# Designing a minibinder for the leucine rich repeat variant from Desulfacinum

Target sequence: MEDKDPKTGKRDRAPLSVQIQQMTVPERIRLAMFGAKEARTLLMQDSNRVVQLAVLDNPKVTTSEVAAYANSRSVTEDVLRKIAANREWIKLYPIRLALVKNPKTPVGIAVKLVNTLLVQDLKLLSKSKAVSSVVVQAAKRKLSQKQA

Starting binder: MSEEEREERNREVIEAIEEIFRRAKESGGGISPEELKEELEKILKKNIKEINIDEAMEKIIEFVYKYNLGDPRKIMMIVFDLYFKLLEVLEEE

Folding the sequences together gives this model.
Amino acid sequence: MEDKDPKTGKRDRAPLSVQIQQMTVPERIRLAMFGAKEARTLLMQDSNRVVQLAVLDNPKVTTSEVAAYANSRSVTEDVLRKIAANREWIKLYPIRLALVKNPKTPVGIAVKLVNTLLVQDLKLLSKSKAVSSVVVQAAKRKLSQKQA
Amino acid sequence: MSEEEREERNREVIEAIEEIFRRAKESGGGISPEELKEELEKILKKNIKEINIDEAMEKIIEFVYKYNLGDPRKIMMIVFDLYFKLLEVLEEE
Repeated sequence: MEDKDPKTGKRDRAPLSVQIQQMTVPERIRLAMFGAKEARTLLMQDSNRVVQLAVLDNPKVTTSEVAAYANSRSVTEDVLRKIAANREWIKLYPIRLALVKNPKTPVGIAVKLVNTLLVQDLKLLSKSKAVSSVVVQAAKRKLSQKQA
Repeated sequence: MSEEEREERNREVIEAIEEIFRRAKESGGGISPEELKEELEKILKKNIKEINIDEAMEKIIEFVYKYNLGDPRKIMMIVFDLYFKLLEVLEEE
């Protein structure tokens, strides 16, 4: 009976993005923590840092979404730090690589993760101009260890 | 009450709320979610006509993450219960 796709609903309901604009911060945080993928996508772009962090506490968030957030240059450093602190997500190579390649990732985190990367990606990082020189040097040091 | 007086009262209430979180953190996170709810409810109900409830709740949620007293989802459910209860109190008055 109830239509869960707001774009195709029978009633004149505002798009989710408009509904979110009318919500208070507590309401947006609730939607981030319990809402569906469309809500999570919109709320990761929210101006409030706490709303963004709440998306990561949603049990429906997928590893595909987390990898996308780790690649994003528009998410906050706090989001990247929270992704890196999650023991299950950090086991996934695509997420580790995304974090290292993201210039917003705290340098200390990125350097630690460099040690877990494959030679192919270390070679690319060692020549990269997109990440900090500290990350580049960490990649060069790790390559030296693996190829010695 | 002037806008300036309300803003001052908001700041005072938010500072008192943060002190609850700070004390809980210093005690090794020894406050139960129920005790936290009771402490927050007491302060908020006392000041409910003088403060901006949405701003206060925003700050409380920020403090949940800042002080990391336990499972944030469990604590947030209690905070949301309190928020809606307090909104009912405002509507009755």

All structures and binding effects here come from computation, not measurement.

## Binder helices 1, 2 and 4

Q: The starting binder has no reliable pose, so its contacts are unknown. Should swapping its lysine 49 to asparagine, in helix 2, be avoided?

A: Not necessarily; the prediction is neutral. The pose stays uncertain, and the starting binder remains the reference, the best design so far.

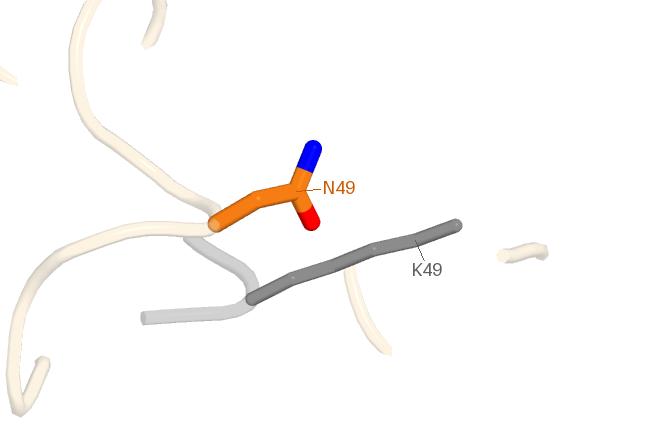
Lysine 49 to asparagine, old side chain gray and new orange, with no target residue (blue in these close-ups) near enough to draw. Only one of the repeated predictions is pictured each time, with dashes for its possible hydrogen bonds; some don't hold up in repeat predictions, and the text doesn't count them.

Q: Should I expect glutamate 15 to lysine, in helix 1, to leave binding intact or change it?

A: Expect it to stay about the same. Reversing this charge yields no dependable pose, and the reference stands.

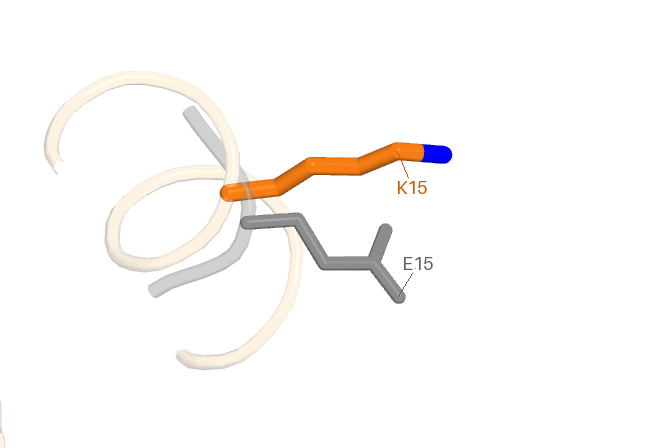
Glutamate 15 to lysine, with no target residue nearby.

Q: Does leucine 87 to lysine, in helix 4, leave predicted binding better or worse?

A: Better, and this becomes the reference. The binder now settles into a pose, but Lys87 makes no lasting target contact, so the benefit may be indirect.

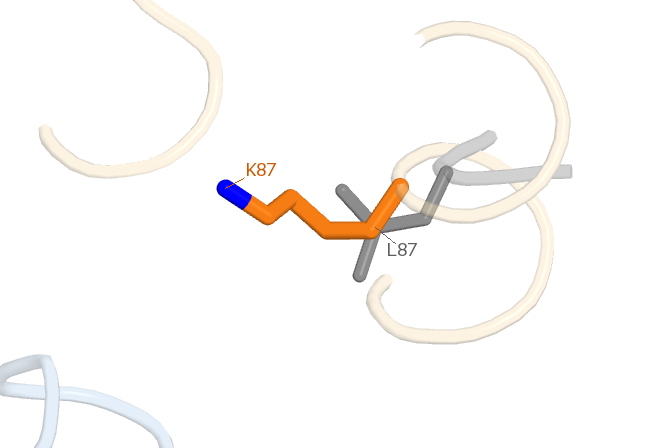
Leucine 87 to lysine, with no target residue in range.

## Helices 3 and 4 against the target

Q: The binder's Ile61 (helix 3) rests on target Pro26 and Ile29. In helix 4, Met76 lies against target Met33, and Phe84 against target Glu27 and Arg30. What is the net effect of isoleucine 61 to leucine, methionine 76 to phenylalanine and phenylalanine 84 to tyrosine?

A: A large predicted gain, and all three carry forward. Leu61 keeps the same partners, Phe76 reaches target Ile29 as well as Met33, and Tyr84 hydrogen-bonds to target Glu27. Elsewhere, binder Glu62 gains a salt bridge to target Arg49, and binder Tyr65 meets target Asp57. Fuller hydrophobic packing and new polar pairings plausibly help, though no single swap can take the credit.

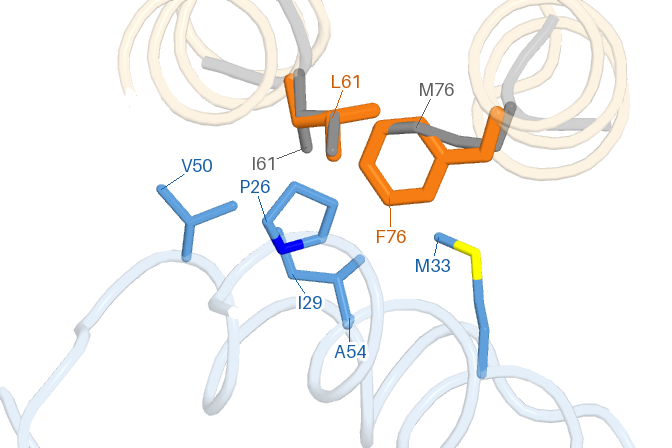
Isoleucine 61 to leucine and methionine 76 to phenylalanine, near target Pro26, Ile29 and Met33.

Q: Binder Glu58 touches target Val25 and hydrogen-bonds to Asn48. Binder Arg73 bonds to the backbone of target Met33 and lies against Met33, Phe34, Asp57 and Pro59. Binder Tyr83 bonds to target Thr24 and covers Pro26, while Tyr84 bonds to target Glu27. Is binding lower or higher after glutamate 58 to aspartate, arginine 73 to methionine, tyrosine 83 to phenylalanine and tyrosine 84 to isoleucine?

A: Much lower in the model, with no trustworthy pose, so the reference stays. Each swap shortens or removes a hydrogen-bonding side chain, which may explain the combined loss.

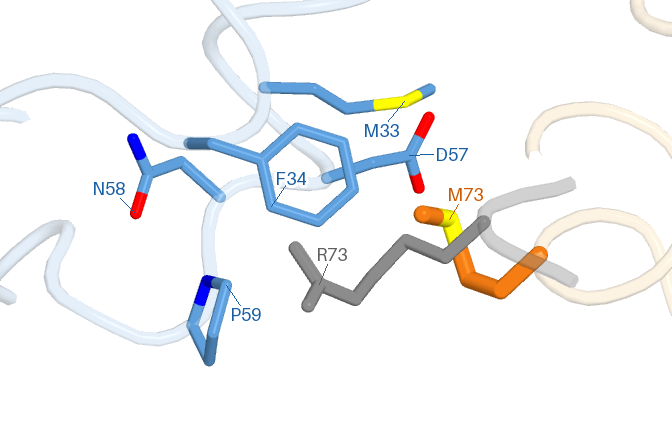
Arginine 73 to methionine, laid onto the earlier design's pose, near target Met33, Phe34, Asp57 and Pro59.

Q: In helix 4, Pro72 touches target Asp57, and Phe80 sits on target Pro26, Ile29 and Arg30. Should proline 72 to aspartate with phenylalanine 80 to glutamate be avoided?

A: Yes, predicted binding drops sharply, and the pair is discarded. The pose becomes uncertain. Asp72 may repel target Asp57, while Glu80 would put a charge on a largely hydrophobic patch.

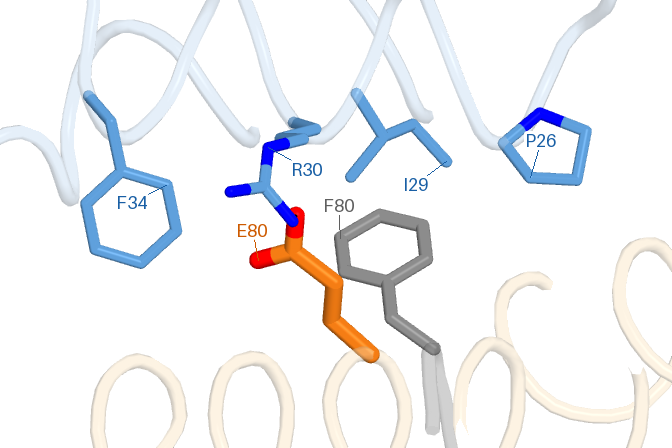
Phenylalanine 80 to glutamate, near target Pro26, Ile29, Arg30 and Phe34.

Q: In helix 3, Asp54 touches target Thr24. Binder Tyr65 lies across target Val50, Leu53 and Asp57, hydrogen-bonding to the last. Should I expect aspartate 54 to tyrosine with tyrosine 65 to arginine to change binding?

A: Expect a change, much for the worse, so neither is kept. No clear pose remains. Arginine could pair with an aspartate but probably cannot replace the ring's packing; the bulk of Tyr54 may also matter.

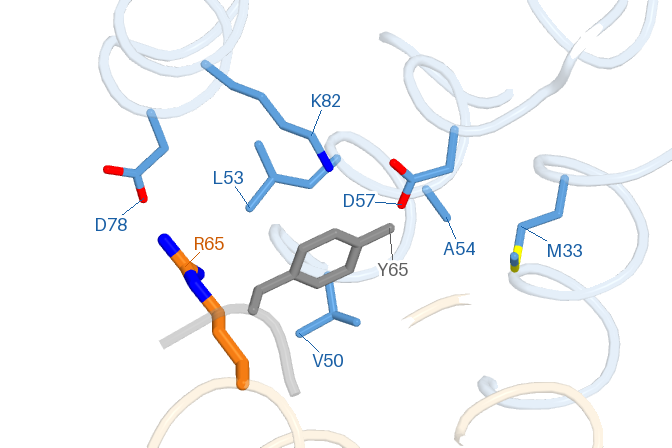
Tyrosine 65 to arginine, near target Val50, Leu53, Asp57 and Lys82.

## Helices 1 and 2 and the Asp57 edge

Q: Binder Arg11, in helix 1, has no stable target contact. Does arginine 11 to lysine leave predicted binding better or worse?

A: Neither; it looks about equal, and the reference holds. Lys11 keeps the charge and also stays off the target, although some helix 4 contacts shift.

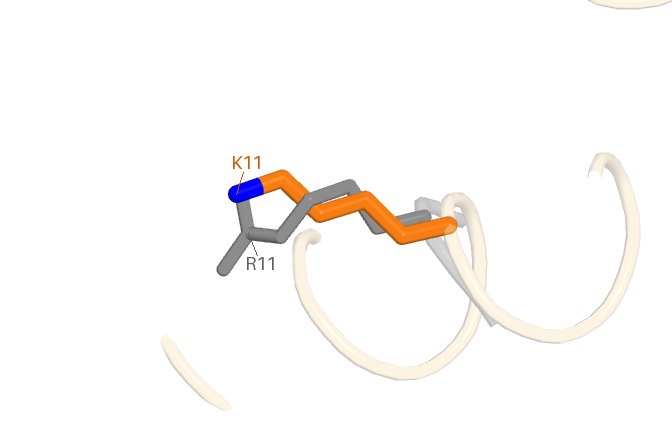
Arginine 11 to lysine, with no target residue close by.

Q: Binder Ile48, in helix 2, makes no regular target contact, while Pro72 touches target Asp57. What is the net effect of isoleucine 48 to leucine and proline 72 to valine?

A: A computed gain, giving a new reference. Leu48 stays off the target, and Val72 only grazes target Met33 and Asp57. Binder Tyr65 gains a bond to the backbone of target Leu53 and Tyr84 meets target Arg30, though Glu62 loses its salt bridge. The binder may be seating slightly differently.

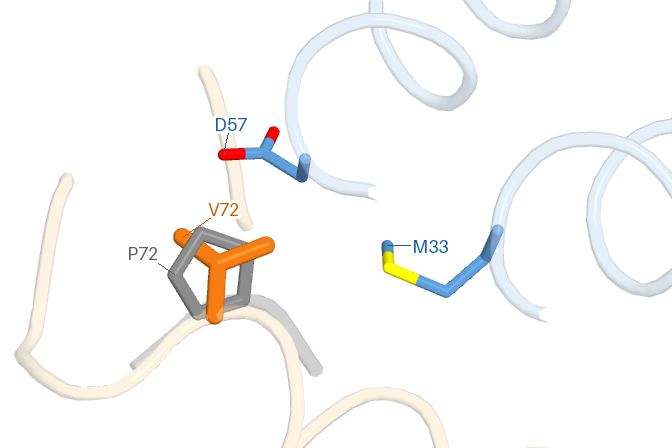
Proline 72 to valine, beside target Met33 and Asp57.

## The patches around target Ile29 and Val50

Q: Binder Glu62 touches target Val50, and Phe80 now covers target Ile29, Arg30 and Phe34. Is binding lower or higher after glutamate 62 to leucine and phenylalanine 80 to glutamate?

A: It is predicted to be far lower, so both are dropped. Leu62 rests on target Arg49 and Val50. Glu80 forms a salt bridge with target Arg30 but gives up the ring's packing, probably a poor trade. Binder Asp54, Met57 and Tyr65 also lose contacts.

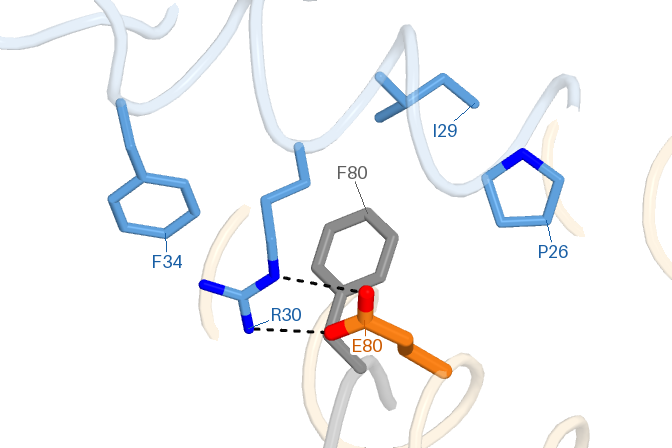
Phenylalanine 80 to glutamate, facing target Ile29, Arg30 and Phe34.

Q: Binder Glu58 still meets target Val25 and Asn48. Besides its packing, Tyr65 now hydrogen-bonds to target Asp57 and the backbone of Leu53 and Ala54. Should glutamate 58 to glutamine with tyrosine 65 to phenylalanine be avoided?

A: Yes, modelled binding falls steeply, and the reference stays. Gln58 keeps only target Val25, and Phe65 only target Val50. The lost hydrogen bonds are a likely cause, suggesting that a ring alone is not enough at 65.

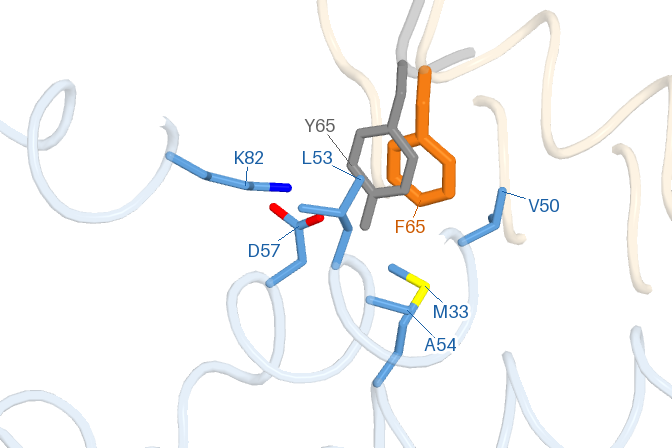
Tyrosine 65 to phenylalanine, near target Val50, Leu53, Ala54 and Asp57.

Q: Binder Leu61 touches target Pro26 and Ile29, Glu62 touches target Val50, Met77 touches target Phe34, and Phe80 spans target Ile29, Arg30 and Phe34. Should I expect leucine 61 to glutamine, glutamate 62 to glutamine, methionine 77 to isoleucine and phenylalanine 80 to tyrosine to change binding?

A: Expect a large change for the worse; none is kept. The pose is no longer reliable. Polar groups at 61 and 80 may suit the hydrophobic surface poorly, but the swaps cannot be separated.

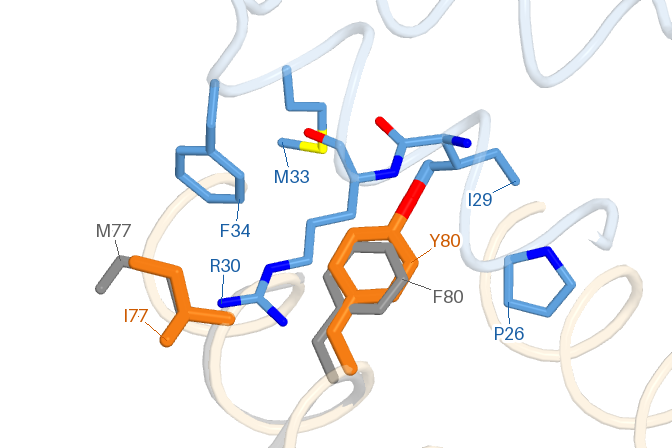
Phenylalanine 80 to tyrosine and methionine 77 to isoleucine, near target Ile29, Arg30 and Phe34.

## The binder's scaffold and the interface rim

Q: Binder Phe21 (helix 1), Ala56 (helix 3) and the loop residues Gly30 and Gly70 have no lasting target contacts. Do phenylalanine 21 to valine, glycine 30 to lysine, alanine 56 to valine and glycine 70 to lysine leave predicted binding better or worse?

A: Better, and all four enter the reference. The new residues also stay off the target, so contacts do not explain the gain.

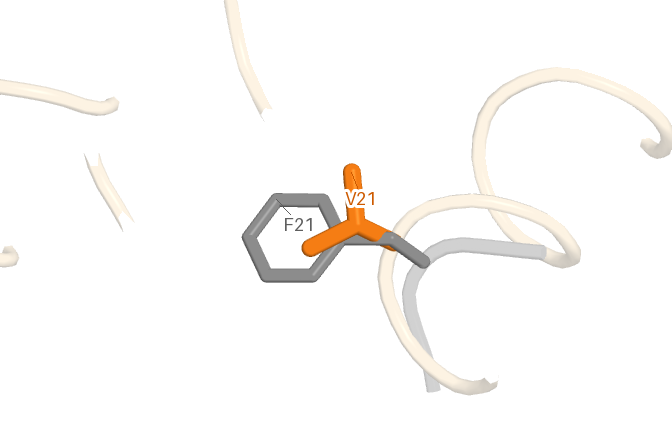
Phenylalanine 21 to valine, with no target residue near enough to show.

Q: Binder Tyr65 packs against target Val50, Leu53, Ala54 and Asp57, with its hydrogen bonds in place. What is the net effect of tyrosine 65 to glutamate alone?

A: A large predicted loss, so tyrosine stays. Glu65 touches target Leu53 and forms a salt bridge with Lys82, but sits near the like-charged Asp57. That bridge apparently cannot offset the repulsion, reduced packing and missing hydrogen bonds.

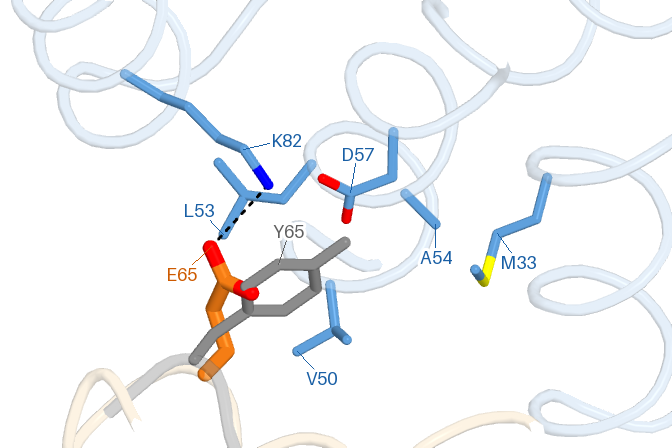
Tyrosine 65 to glutamate, near target Leu53, Asp57 and Lys82.

Q: Binder Met77 rests on target Phe34, while Asn10 (helix 1) and Val79 (helix 4) make no steady contact. Is binding lower or higher after asparagine 10 to serine, methionine 77 to serine and valine 79 to leucine?

A: Higher in the model, and this becomes the reference. Ser77 merely brushes target Phe34, Ser10 and Leu79 stay clear, and binder Leu61 regains target Pro26. A large side chain at 77 seems dispensable, though the source of the gain is unclear.

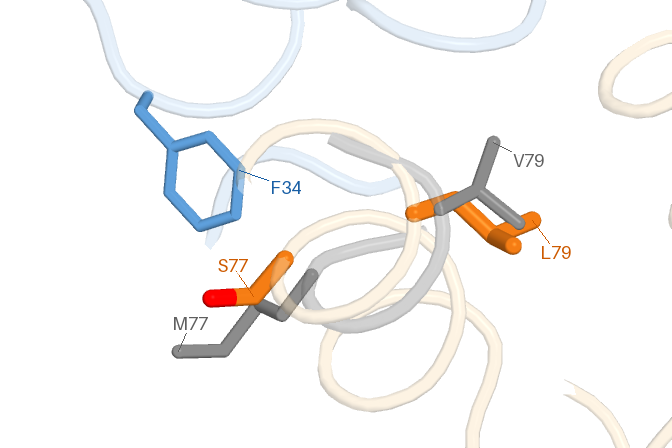
Methionine 77 to serine and valine 79 to leucine, with target Phe34.

Q: Binder Glu58 meets target Val25 and Asn48, Tyr65 packs and bonds along target Val50 to Asp57, and Tyr84 lies on target Glu27 and Arg30. Should glutamate 58 to leucine, tyrosine 65 to glutamine and tyrosine 84 to aspartate be avoided?

A: Yes, predicted binding drops heavily, and the reference stays. Leu58 keeps target Val25 but cannot bond to Asn48, Gln65 only skims its neighbours, and Asp84 forms a salt bridge with target Arg30. Binder Leu61 loses target Pro26, and Glu62 loses its restored bridge to target Arg49. A new ion pair again seems unable to repay lost packing and hydrogen bonds.

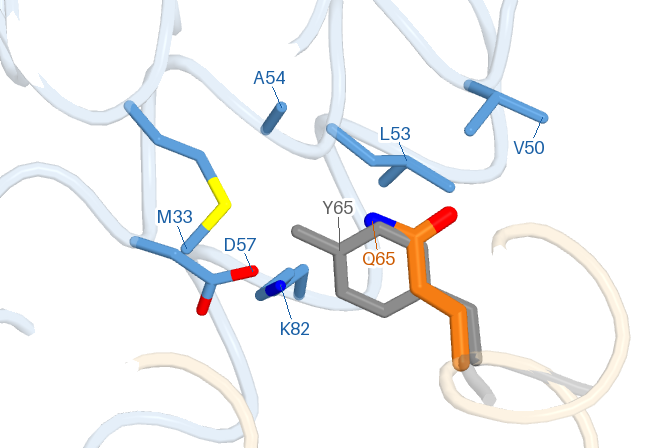
Tyrosine 65 to glutamine, near target Val50, Leu53, Ala54, Asp57 and Lys82.

## What this target wants

The best design comes from the step that introduces Ser10, Ser77 and Leu79. It has a confidently modelled interface and far better predicted binding than the start.

Final binder: MSEEEREERSREVIEAIEEIVRRAKESGGKISPEELKEELEKILKKNLKEINIDEVMEKILEFVYKYNLKDVRKIFSILFDLYYKLKEVLEEE

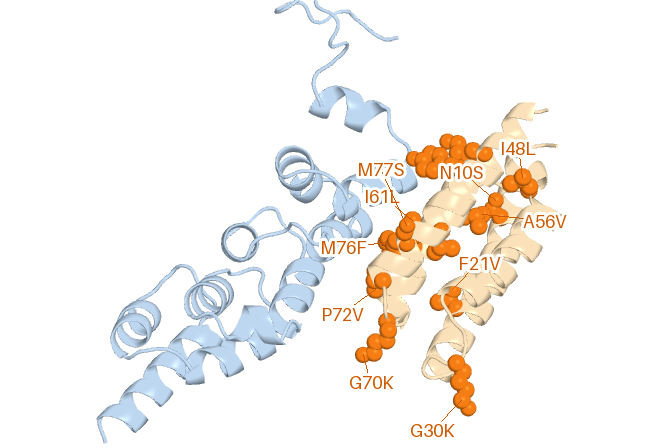
The final complex, target pale blue and binder pale orange, with side chains that differ from the start as orange spheres.

The predictions favor an interface carried by binder helices 3 and 4. Hydrophobic side chains cover the target's Pro26, Ile29, Met33 and Phe34, supplied by Met57, Leu61, Phe76 and Phe80. Position 65 favors tyrosine, whose ring packs on target Val50 and Leu53 while it hydrogen-bonds to Asp57 and the nearby backbone. Every replacement tried there belongs to a much poorer design, although only glutamate is tested alone.

Around these, the models favor side chains that combine packing with polar pairing: Glu58 with target Val25 and Asn48, Glu62 with target Val50 and Arg49, Arg73 with target Met33, Pro59 and the Asp57 backbone, and Tyr83 with target Pro26 and Thr24. Binder Tyr84 covers target Glu27 and Arg30, and Asp54 touches target Thr24. Evidence for these positions comes from combined swaps, so their individual weights are uncertain.

The predictions argue against placing acids near target Asp57, adding polar groups over the Ile29 patch, stripping away hydrogen-bonding groups, and trading aromatic rings for salt bridges to target Arg30 or Lys82.